# A Minibinder Against the NLRP1 Pyrin Domain

On the pyrin domain of human NLRP1, the binder covered a helix with exposed leucines and polar flanks, together with the loop that follows it. The binder was a helical protein of 92 residues.

Target sequence: MAGGAWGRLACYLEFLKKEELKEFQLLLANKAHSRSSSGETPAQPEKTSGMEVASYLVAQYGEQRAWDLALHTWEQMGLRSLCAQAQEGAGH

Starting binder: SRLRREAQSLYIVHELYMEDEEVKQRVLRALRAVIPRPSEEARRRLLEAYAPVPDRFVADLRREAEMFRRRGREVTARIVEEGVRSLERLRQ

At the outset, binder residues L16, Y17, F68, T76, I79 and V80 surrounded target L26. Binder R73 formed a salt bridge with target E23, and the binder's first helix leaned on target H33. Each variant was compared with the template, the best design up to that point. All structures and effects on binding were a model's predictions, presumably reasonable but never measured.

## 1. Q8K and V75R

Binder Q8, in helix 1, rested against target H33, while V75, in helix 5, grazed target L27 and Q76. In the presence of Q8K and V75R, predicted binding appeared enhanced, and this variant became the template. K8 added a hydrogen bond to the backbone of target H33, and R75 lay against target L27. Longer side chains may have improved reach, although neither mutation was tested alone.

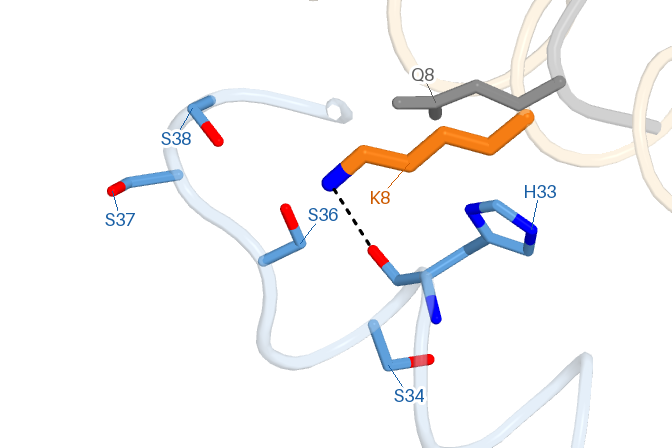
Q8K near target H33, S34 and S36 to S38, with the old side chain gray, the new one orange and target residues blue. Here and below, any dashes link polar atoms that lie close in one sampled model; the text follows the consensus of the predictions, so the two can differ.

## 2. E15N, R32S and T76S

Binder E15, in helix 1, touched target A43 and hydrogen-bonded to the Q44 backbone. R32, in helix 2, brushed target G39, and T76, in helix 5, contacted target E23 and L26. Bearing E15N, R32S and T76S, the binder was predicted to bind less strongly. N15 bonded to the target backbone at Q44 and E46, while S76 lost target L26. Binder K8 and Y11 also lost interactions with target H33, suggesting an unhelpful shift of helix 1.

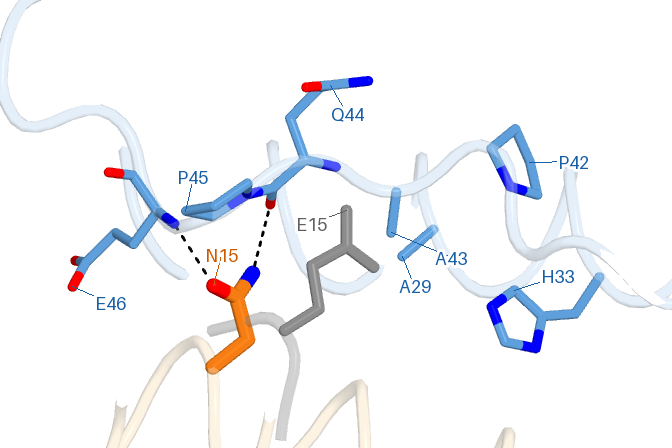
E15N beside target P42 to E46.

## 3. A33V and T76S

Binder A33, in helix 2, had no lasting target contact, whereas T76 hydrogen-bonded to target E23 and touched L26. Together, A33V and T76S were about neutral for predicted binding, and the template was kept. V33 found no partner. Serine retains threonine's hydroxyl but lacks its methyl group, which likely explains why S76 held target E23 but released L26.

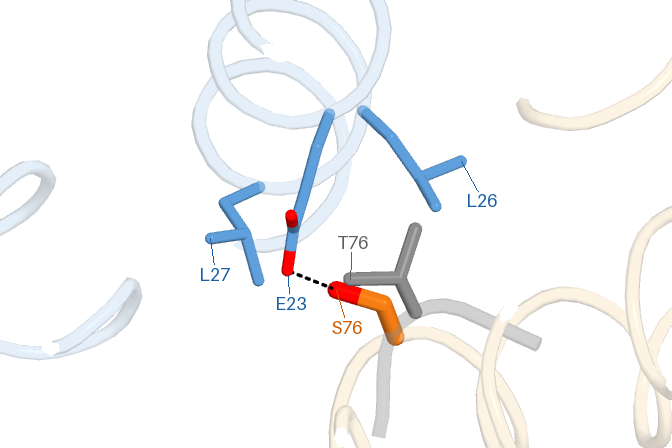
T76S with target E23, L26 and L27.

## 4. R32S and T76S

Binder R32 only skimmed target G39, while T76 met target E23 and L26. Put simply, R32S and T76S left the modelled binder sticking much as before, and neither was retained. S32 made no stable contact, and S76 again bonded to target E23. Since variant 2 differed only by E15N, asparagine appeared to be the liability in that combination.

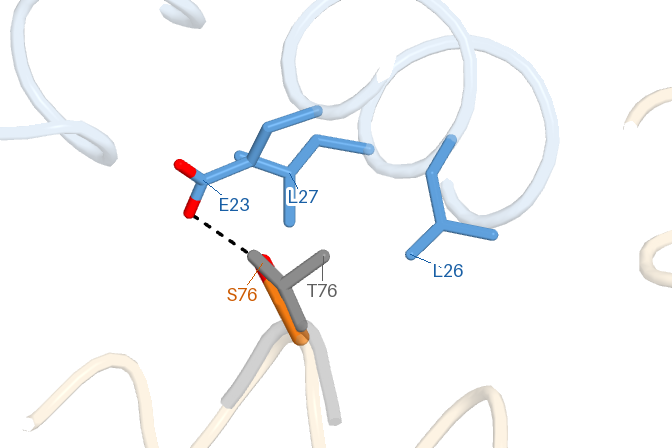
T76S facing target E23, L26 and L27.

## 5. L47A and R75V

Binder L47, in helix 3, made no regular contact with the target, and R75 lay on target L27. With L47A and R75V present, predicted binding was greatly diminished. The binder could not be placed reliably, so contacts offered no explanation. Shortening L47 may have weakened the binder's own core, but that effect could not be separated from the loss of R75.

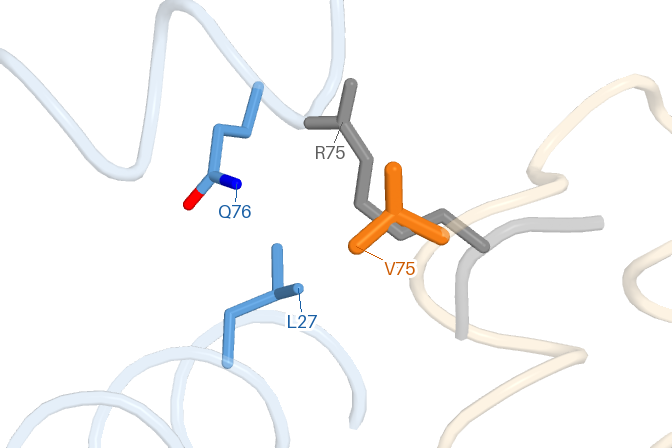
R75V near target L27 and Q76.

## 6. E15L, L16Y and K24Y

Binder E15 contacted target A43 and Q44. Its neighbor L16 nestled among target Q25, L26 and Q44, with a backbone hydrogen bond to target K22. K24, in helix 2, grazed target E46. Carrying E15L, L16Y and K24Y, the binder was expected to bind far less strongly. No dependable arrangement emerged. Crowding by tyrosine at position 16 was one possible cause.

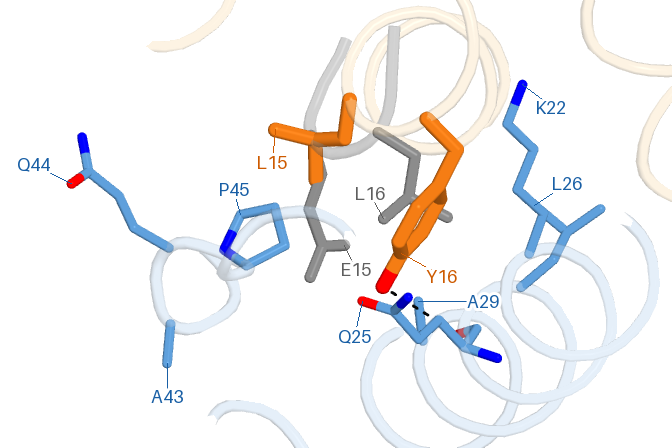
L16Y and E15L among target K22, Q25, L26 and Q44.

## 7. Y11R, L16F and I35Q

Binder Y11, in helix 1, touched target H33 and bonded to the T41 backbone. L16 adjoined target Q25 and L26, and I35, in helix 2, covered target G39. The combination of Y11R, L16F and I35Q was strongly unfavorable for computed binding. R11 hydrogen-bonded to target H33, but F16 lost the backbone bond to target K22, and Q35 scarcely reached the loop. New polar contacts apparently could not make up for a poorer fit.

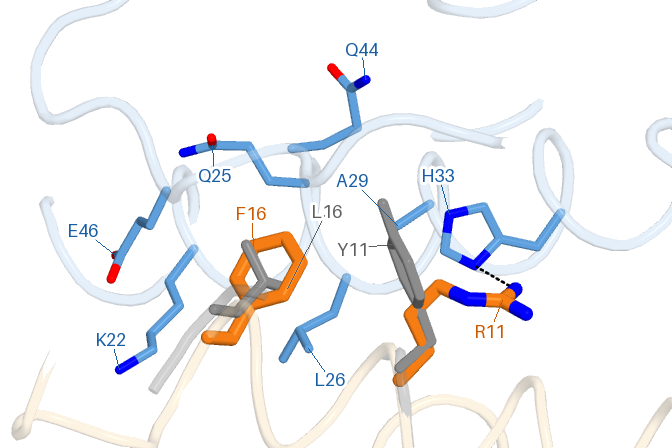
L16F and Y11R with target K22, Q25, L26 and H33.

## 8. Y11S and I79Q

Binder Y11 engaged target H33 and T41, while I79, in helix 5, spanned target L26, L27 and N30. In short, Y11S and I79Q were predicted to make the binder stick far less tightly. Its position on the target became uncertain. Removing an aromatic ring and setting a polar amide against leucines probably sacrificed nonpolar packing.

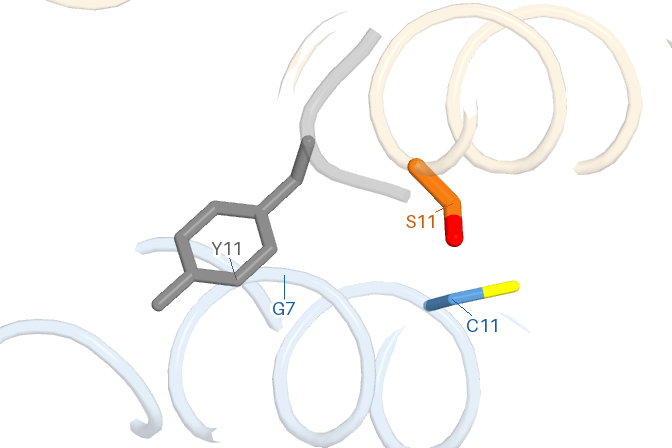
Y11S, with the old binder laid onto the new pose, near target G7 and C11.

## 9. K8Q and P36R

Binder K8 lay against target H33 and bonded to its backbone, and P36, in helix 2, brushed target S38. In the presence of K8Q and P36R, modelled binding appeared essentially unaffected, and the template stood. Q8 kept the backbone bond, while binder R36 and R32 formed salt bridges with target E40. Exposed ion pairs compete with water, which may explain the lack of net benefit.

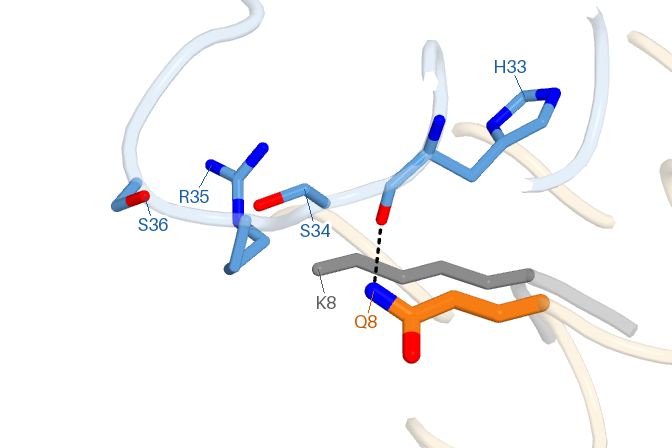
K8Q beside target H33 to S36.

## 10. E15Q and T76S

Binder E15 met target A43 and Q44, and T76 met target E23 and L26. Bearing E15Q and T76S, the modelled binder probably bound less strongly. Q15 preserved the bond to the target Q44 backbone and touched P45, while S76 kept target E23. Binder R71 lost its salt bridge to target E19, but that had also happened in neutral variant 3, so the cause remained unclear.

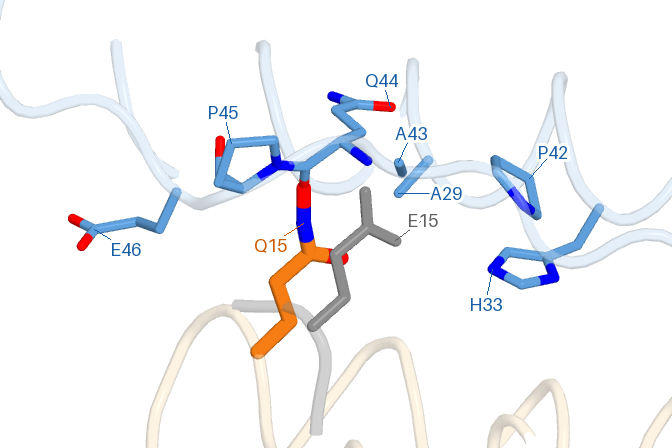
E15Q alongside target P42 to E46.

## 11. L16I and F68Y

Binder L16 contacted target K22, Q25, L26 and Q44, while F68, in helix 4, covered target E23 and L26. L16I with F68Y was unfavorable for predicted binding. I16 still touched target K22 but lost the backbone hydrogen bond, and Y68 no longer reached target L26. This patch seemed sensitive even to modest changes in shape or polarity.

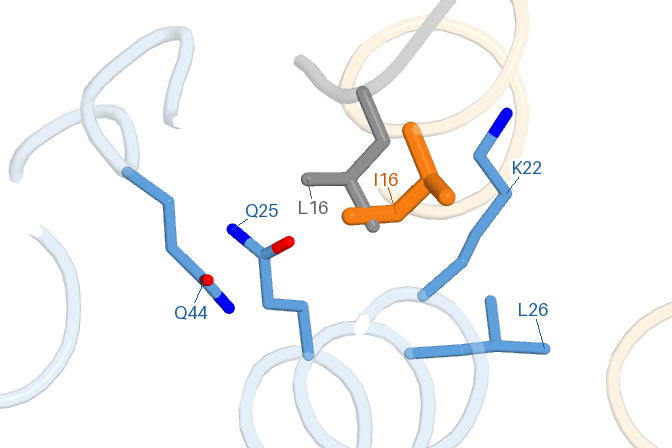
L16I among target K22, Q25, L26 and Q44.

## 12. E15N and P36A

Binder E15 touched target A43 and bonded to the Q44 backbone, and P36 skimmed target S38. Put simply, E15N and P36A made the binder stick more tightly in the prediction, giving a new template. N15 now bonded to the backbone of target P45. A36 only grazed target G39, but binder R4 and K8 gained hydrogen bonds to target S38 and S36, respectively. Replacing a rigid proline may have let the binder settle differently, which would reconcile this result with variant 2.

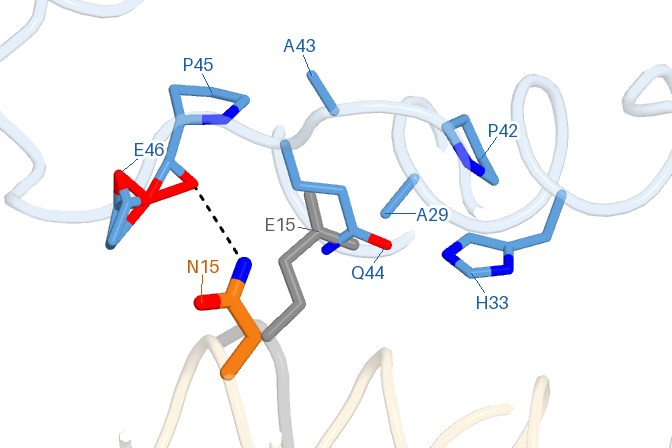
E15N near target Q44, P45 and E46.

## 13. K8Q, N15A and T76S

Binder K8 contacted target H33 and S36 to S38, N15 engaged target Q44 and P45, and T76 met target E23 and L26. With K8Q, N15A and T76S present, predicted binding appeared slightly enhanced, and all were carried forward. Q8 stayed on target H33, and S76 on target E23. A15 rested on target P45, while binder Y11 left target H33 to cover P45 and hydrogen-bond to E46. The small alanine may have made room for that ring.

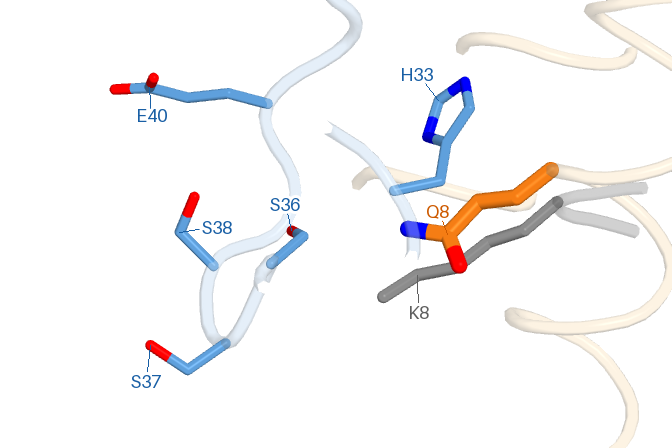
K8Q with target H33, S36 to S38 and E40.

## 14. Q8K, A15N and V58A

Binder Q8 touched target H33, A15 touched target P45, and V58, in helix 4, had no consistent target partner. Bearing Q8K, A15N and V58A, the binder was computed to bind less strongly. K8 reached target G39, and N15 bonded to the target Q44 and E46 backbones, as in variant 2. Binder Y11 lost target T41, P45 and its bond to E46. Asparagine may have displaced the tyrosine, although V58A could also have loosened the fold.

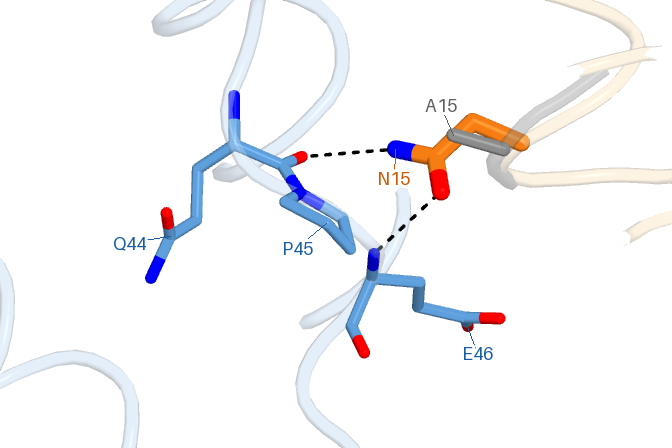
A15N beside target Q44, P45 and E46.

## 15. A15R, A36P and V53A

Binder A15 lay on target P45, A36 brushed target G39, and V53, in a loop, made no lasting target contact. Together, A15R, A36P and V53A were highly unfavorable for predicted binding. There was no trustworthy complex to interpret. Arginine may have been too bulky beside target P45, but the other mutations could have contributed.

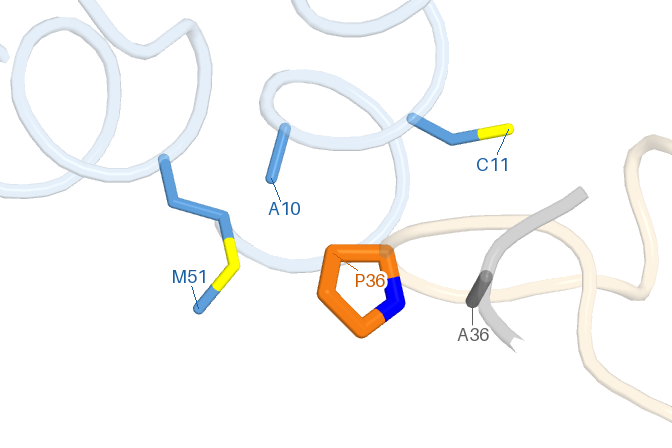
A36P, with the old binder laid onto the new pose, near target A10, C11 and M51.

## The resulting design and the target's preferences

Variant 13 was the best overall, differing from the start by E15A, P36A, V75R and T76S. Its predicted binding was far better than that of the starting binder, and its interface was modelled with moderate confidence.

Final binder: SRLRREAQSLYIVHALYMEDEEVKQRVLRALRAVIARPSEEARRRLLEAYAPVPDRFVADLRREAEMFRRRGRERSARIVEEGVRSLERLRQ

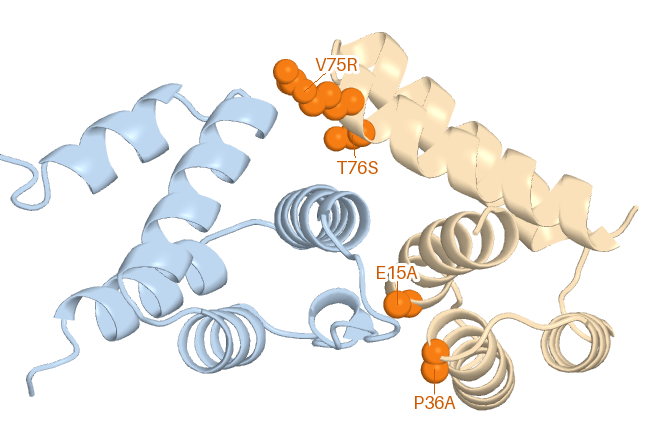
The final complex, with the target pale blue, the binder pale orange and side chains that differ from the start as orange spheres.

The predictions favored a nonpolar collar around target L26, supplied by binder I12, L16, F68, I79 and V80. Beside it, target E23 accepted a salt bridge from binder R73 and a hydrogen bond from either serine or threonine at position 76. Toward target T41, P45 and E46, the preferred arrangement combined an aromatic binder Y11 with a small residue at 15. Binder I35 covered the loop, and binder R32 paired with target E46. Binder A36 and R75 each arrived with a gain, though neither was isolated, and position 8 accommodated glutamine or lysine.

The predictions disfavored combinations that replaced binder L16, exchanged Y11, I35 or I79 for more polar residues, placed leucine or arginine at 15, or trimmed nonpolar residues away from the interface. Additional salt bridges at the rim brought no evident advantage.